# Reworking a nanobody against a P-II family nitrogen regulator, one variant at a time

The target is a bacterial P-II family nitrogen regulator, and the binder is a nanobody.

Target sequence: MSKLKLVVIILNKEEFLDELLEGFLELDVRGATVIDSVGMGQLIANVPIFGGLRSLMSGARPYNKTILTVVDEEKIKPIIDVFEQICGCLDDPGSGLVFVLPVDYARGLQDKALS
Starting nanobody, the first reference: QVQLQESGGGLVQAGGSLRLSCAASERTDSIKGMGWFRQGPGKEREFAAAIRLKTGATYYADSVKGRFTISRDNDKNTVYLQMNSLKPDDTAVYYCAARLRVVDEDIGDESNWNYWGQGTQVTVSS

Everything here, structures and outcomes alike, is computed; no assay has tested any of it. Residues are numbered sequentially along each chain.

1. We begin in CDR2 of the nanobody with a single mutation, T55→W. Placed in the reference, it is predicted to shift binding to the target strongly in the unfavorable direction. In the reference, binder T55 is a small side chain resting against F16 and I86 of the target. With tryptophan there, the model no longer settles on a trustworthy arrangement, so we have no new contacts to read. A plausible reason is size: tryptophan is far bulkier than threonine and may not fit the space. The starting design remains the reference.

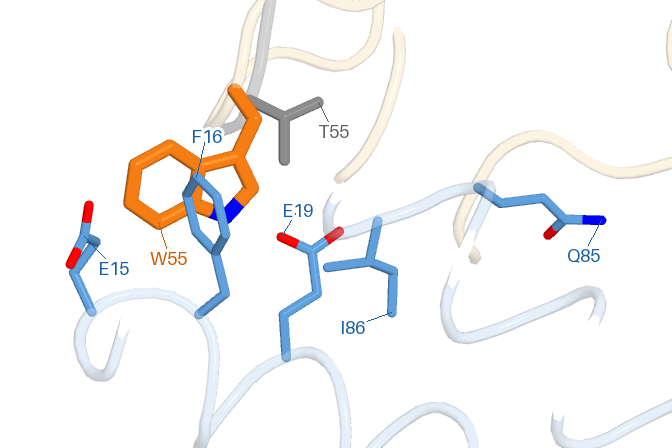
T55→W laid onto the earlier design's pose, near target residues E15, F16, E19, Q85 and I86, with the old side chain gray, the new one orange and the target blue. Dashes in these pictures mark polar contacts in a single prediction; the text counts only contacts that most of the models share.

2. Same position, opposite direction: T55→G. For binding to the target, this mutation is predicted to be detrimental, though less severely than tryptophan. Threonine's contacts with target F16 and I86 depend on its side chain, and glycine has none to offer. Again the modelled complex is too uncertain to show what replaces them. The likely loss is simply that packing surface. The reference does not change.

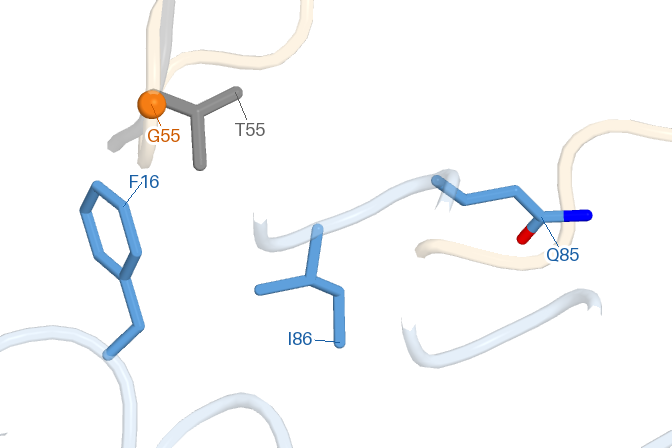
T55→G laid onto the earlier design's pose, with target residues F16, Q85 and I86.

3. Now three mutations together: A57→Q in CDR2, plus V102→I and E105→P in CDR3. Next to the reference, this variant is predicted to bind the target better. Binder Q57 touches Q85 and I86 only lightly, where A57 grazed Q85 alone. I102 keeps its backbone hydrogen bond to E26 and its packing on E19, G23 and I86, reaches E22, and gives up packing on E26. P105 brushes Q85, where E105 had no steady contact. Some CDR2 packing disappears, K54 on E19 and T55 on I86. Isoleucine's extra bulk may help, but the mutations arrive together, so none can claim the gain. This triple variant becomes the reference.

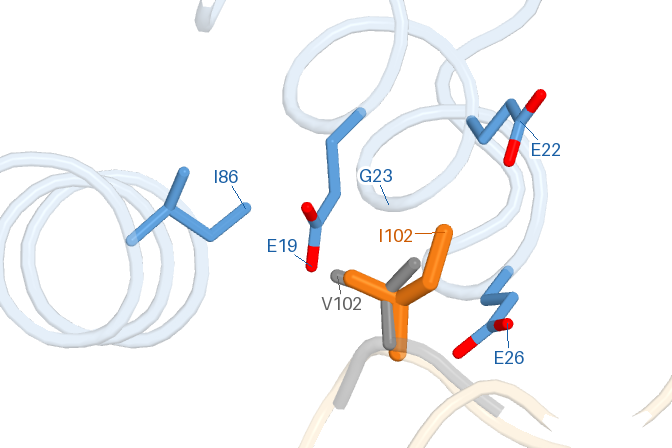
V102→I, with target residues E19, E22, G23, E26 and I86.

4. On that new reference we place K32→Y in CDR1, Q57→H in CDR2 and R101→N in CDR3. Relative to the reference, the combination is predicted to weaken the association with the target greatly. Before the change, binder K32 forms a salt bridge with E22, and R101 both packs on E26 and pairs with its charge. Q57 contributes only light touches to Q85 and I86. The new complex is not modelled with confidence, so the replacements' contacts stay unknown. Removing two positive charges that face glutamates is a likely factor, but the bundle doesn't separate it from the change at 57. The reference stands.

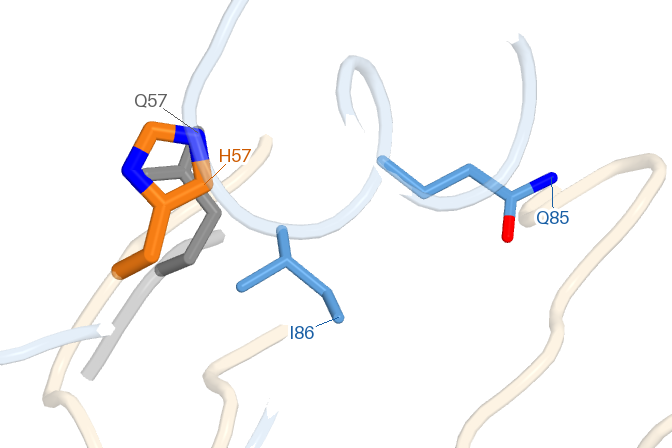
Q57→H, with target residues Q85 and I86.

5. The next variant stays within CDR3: R101→K, I102→G and V103→T. As a variant of the reference, it is predicted to be a much weaker binder of the target. The reference has I102 against E19, E22, G23 and I86, and V103 against G23, E26, L27 and V82, with both backbones hydrogen-bonded to E26. No reliable geometry emerges for the mutant. Glycine removes a greasy side chain and threonine makes its neighbor more polar, which probably costs packing. Lysine keeps the charge at 101, but its own effect can't be isolated. The reference is retained.

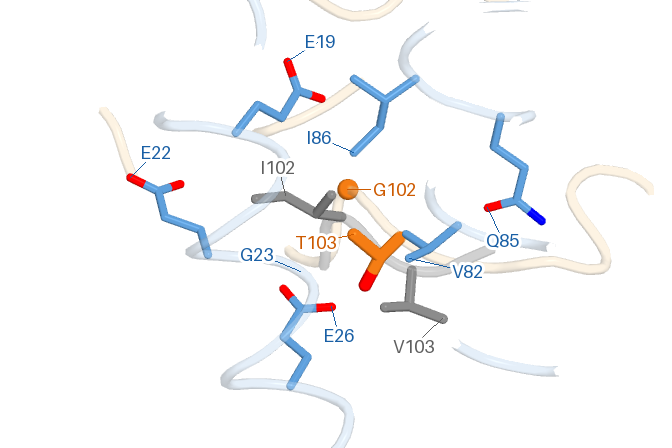
V103→T and I102→G laid onto the earlier design's pose, with target residues E19, E22, G23, E26, V82, Q85 and I86.

6. One mutation this time, and it looks conservative: I102→L. Placed in the reference, it is predicted to shift binding to the target unfavorably, and by a large margin. Binder I102 sits against E19, E22, G23 and I86. Leucine has the same number of carbons and is similarly greasy, so neither bulk nor polarity is an obvious explanation. What differs is where the side chain branches, and that shape may matter here. With no dependable placement for the leucine variant, the contacts can't confirm it. We keep isoleucine.

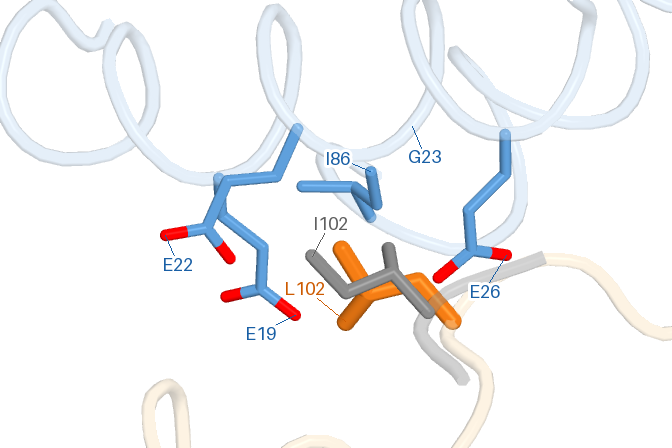
I102→L, with target residues E19, E22, G23, E26 and I86.

7. Here we combine Y59→E in CDR2 with D104→Y and P105→Y in CDR3. For binding to the target, the set is predicted to be neutral. The tyrosine at 59 packs on Q85 and its side chain hydrogen-bonds to that residue's backbone; glutamate makes no steady contact. Meanwhile, Y104 keeps the binder-backbone hydrogen bond to Q85 and adds packing on it, while position 105 still only grazes Q85. Perhaps the aromatic surface gained at 104 offsets what is lost at 59. With no gain predicted, the reference carries on.

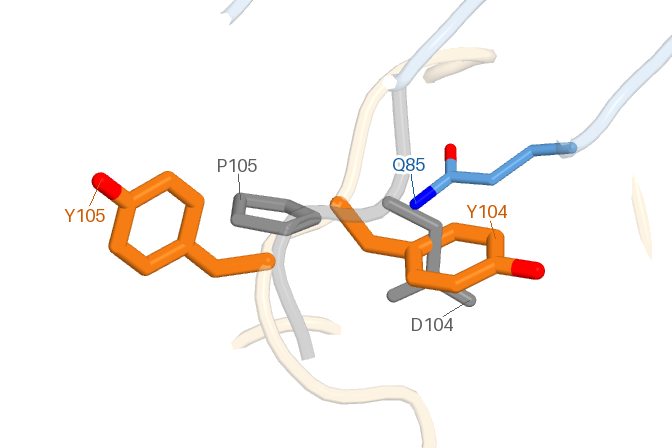
D104→Y and P105→Y, with target residue Q85.

8. Next come Q57→L, Y59→T and V103→K. Next to the reference, this variant is predicted to bind the target far worse. In the reference, V103 packs among G23, E26, L27 and V82, while Y59 holds Q85 through both packing and a hydrogen bond. Q57 is a lighter contact. The model offers no firm view of the mutant interface. Putting a charged lysine where valine meets L27 and V82 is a likely problem, but the loss of the tyrosine could also contribute. All three mutations are dropped.

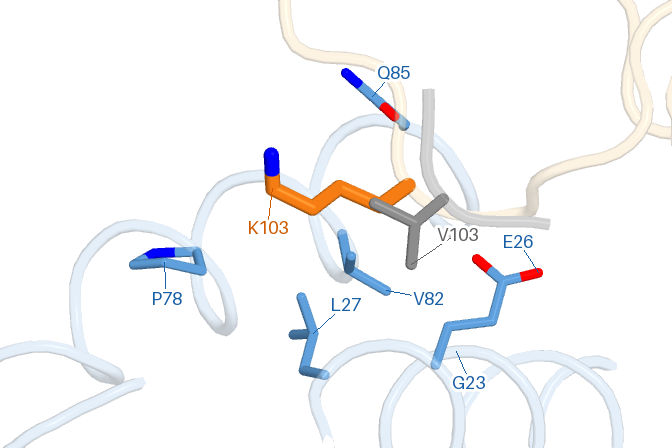
V103→K, with target residues G23, E26, L27, P78, V82 and Q85.

9. We return to position 55 with D29→S and I31→V in CDR1, plus T55→R in CDR2. Relative to the reference, the combination is predicted to strengthen the association with the target. Positions 29 and 31 have no steady target contacts before or after. At 55, threonine had packed on F16; arginine keeps that packing, hydrogen-bonds to the backbone of E15 and forms a salt bridge with D18. Nearby, Q57 gains a hydrogen bond to E19, and I102 packs on E26. A positive charge suits this acidic patch, so arginine is a reasonable suspect, though it isn't tested alone. The triple variant is the new reference.

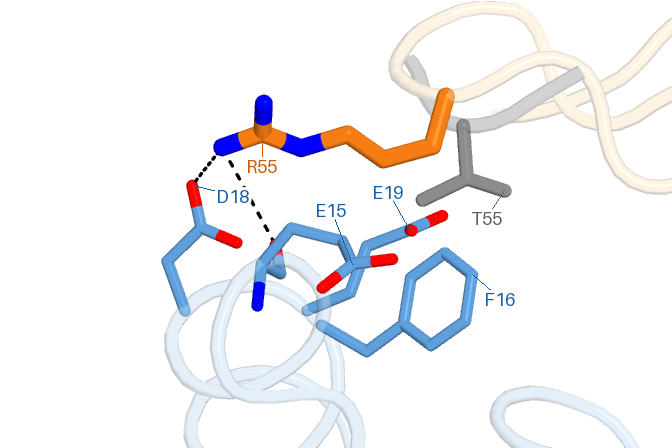
T55→R, with target residues E15, F16, D18 and E19.

10. On this updated design we try V103→L. As a variant of the reference, it is predicted to be a much weaker binder of the target. The surprise is how much survives: L103 still packs on E26, L27 and V82, and its backbone still hydrogen-bonds to E26. Packing on G23 goes, while K54 gains packing on E19. Leucine's extra length may fit poorly beside the small glycine, yet these modest changes don't fully explain so large a predicted drop. Valine stays.

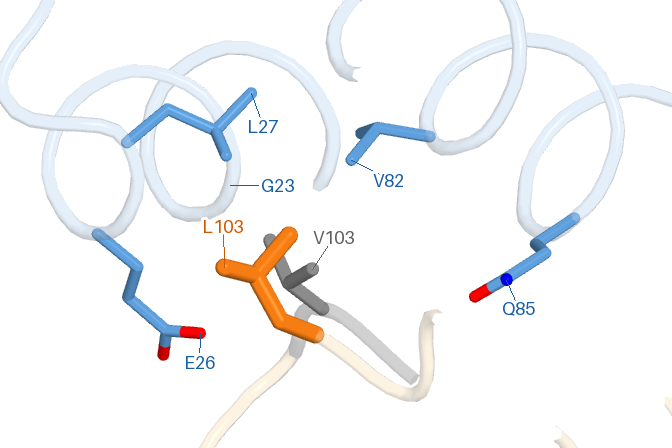
V103→L, with target residues G23, E26, L27, V82 and Q85.

11. Three CDR2 mutations follow: R52→Y, R55→P and Q57→K. Placed in the reference, they are predicted to shift binding to the target strongly against us. R55 supplies the D18 salt bridge, the bond to E15's backbone and packing on F16. Q57 packs on F16 and hydrogen-bonds to E19 and to the backbone of I86, whereas R52 makes only light contact with E19, Q85 and I86. The mutant's arrangement can't be read with confidence. Losing two arginines near acidic residues may hurt, even with lysine added at 57, but no single mutation can be blamed. The reference holds.

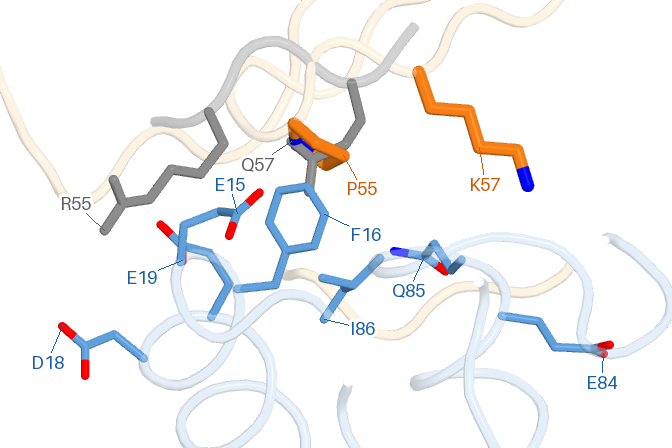
R55→P and Q57→K, with target residues E15, F16, D18, E19, E84, Q85 and I86.

12. R55→P appears again, now with Y59→F and D104→L. For binding to the target, this combination is predicted to be strongly detrimental. This time the contacts are visible. P55 keeps packing on F16 but loses E15 and D18. F59 only skims Q85, and L104 preserves the backbone hydrogen bond to Q85. Around them, K54 loses its salt bridge with D18 and Q57 its hydrogen bonds, although R52 gains packing and a hydrogen bond at Q85. The likely theme is lost polar contact: proline can't replace arginine's charge, and phenylalanine lacks tyrosine's hydroxyl. The shares remain unresolved, and the reference is unchanged.

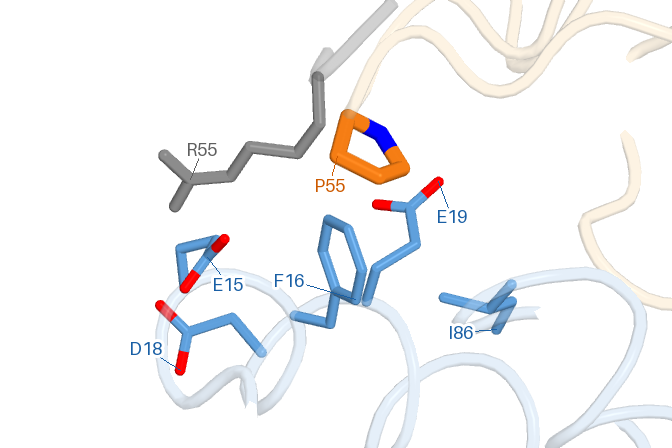
R55→P, with target residues E15, F16, D18, E19 and I86.

13. Now K32→Y, R55→S and Q57→K go in together. Next to the reference, this variant is predicted to bind the target far worse. It removes K32's charge pairing with E22 and R55's with D18, and it replaces a glutamine that contacts F16, E19 and I86. The modelled interface is again too uncertain to inspect. Fewer positive charges opposite the acids is a sensible partial explanation, although lysine at 57 restores one. We go back to the same reference.

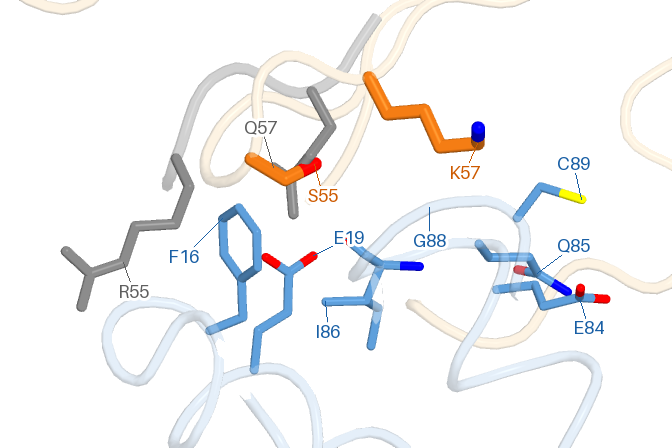
R55→S and Q57→K, with target residues F16, E19, E84, Q85, I86, G88 and C89.

14. Back to CDR3 for a single mutation, I102→T. Relative to the reference, it is predicted to weaken the association with the target, by a clear but not extreme amount. Threonine keeps the backbone hydrogen bond to E26 and packing on E22 and G23, and it adds a hydrogen bond to E22. It loses packing on E26 and I86. The likely reading is that the new polar contact doesn't repay the lost greasy surface. Isoleucine remains.

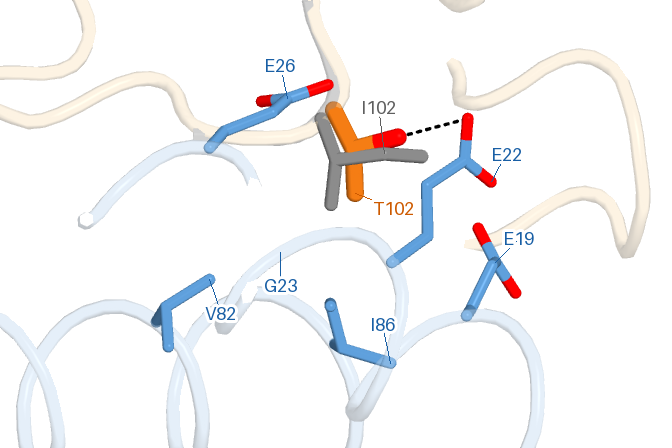
I102→T, with target residues E19, E22, G23, E26, V82 and I86.

15. R55→S now stands alone. As a variant of the reference, it is predicted to be a weaker binder of the target. Serine still packs on F16, and its backbone hydrogen-bonds to E19, but arginine's links to D18 and the backbone of E15 are gone. Q57 also loses its bond to E19. R52 compensates in part, with new contacts to Q85 and I86. Serine is probably too short and uncharged to replace what arginine does at D18. The reference is kept.

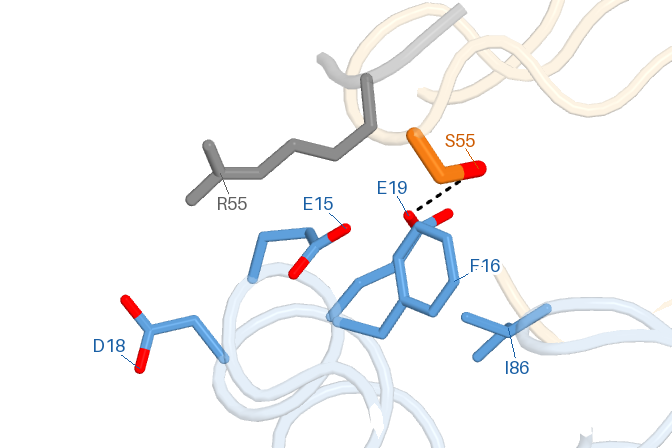
R55→S, with target residues E15, F16, D18, E19 and I86.

16. The same position again, with R55→H. Placed in the reference, it is predicted to shift binding to the target favorably. Histidine keeps the hydrogen bond to E15's backbone and the packing on F16, and it adds packing on E19. At D18, a hydrogen bond takes the place of the salt bridge. A compact ring that is both aromatic and polar may serve F16 and its acidic neighbors at once. This variant becomes the reference.

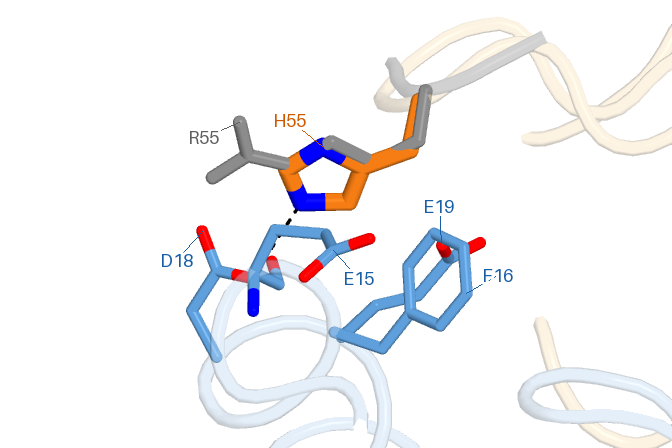
R55→H, with target residues E15, F16, D18 and E19.

That last variant is the overall best, predicted to bind far better than the starting design. It carries D29→S, I31→V, T55→H, A57→Q, V102→I and E105→P.

Final nanobody sequence: QVQLQESGGGLVQAGGSLRLSCAASERTSSVKGMGWFRQGPGKEREFAAAIRLKHGQTYYADSVKGRFTISRDNDKNTVYLQMNSLKPDDTAVYYCAARLRIVDPDIGDESNWNYWGQGTQVTVSS

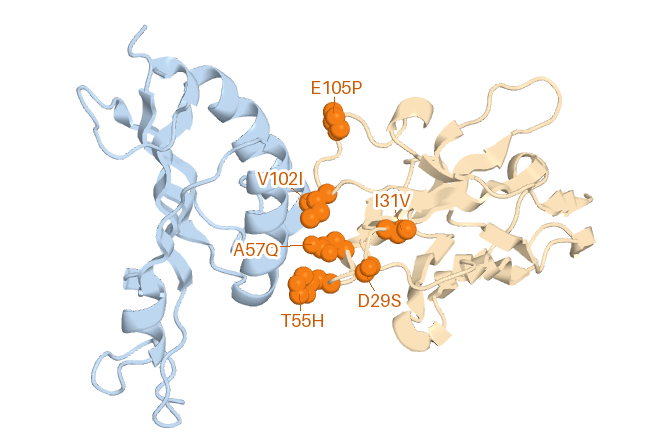
The whole final complex, with the target pale blue, the binder pale orange and the side chains that differ from the start shown as orange spheres.

So what does this target want from a binder? The predictions favor a CDR2 that is polar and positively charged against the acidic helical surface, beside a CDR3 with a small, closely fitted greasy core.

At position 55, they favor a side chain that can pack on F16 and also make polar contact with D18 and E15's backbone. Histidine does best and arginine comes next; glycine and serine fall short, and tryptophan is worse still. Proline appears only in losing combinations. Nearby, K54 pairs with D18 and E22, and R52 with E19, so keeping those charges looks sensible, although R52 is changed only within a bundle and K54 never is. Q57 bonds with E19 and the backbone of I86. Histidine, leucine and lysine there all appear in losing sets, but none is tested alone.

In CDR3, the clearest advice is to keep I102 and V103. Leucine is costly at either position by itself, and threonine at 102 also loses, so greasiness alone is not enough; shape seems to count. R101 pairs with E26 and is worth keeping, though its replacements come only in bundles.

Other positions look more forgiving. D104 holds Q85 through its backbone, and tyrosine is tolerated there in a neutral set that also changes 59 and 105. Y59 makes good contacts with Q85, but that same set shows its loss can be offset. K32 is less certain: both variants that remove its charge do badly, each alongside other mutations, yet it is not among the main contacts of the final model.

What the predictions warn against, then, is excess bulk at 55, reshaping the pair at 102 and 103, and stripping positive charge from the face that meets the target's acids.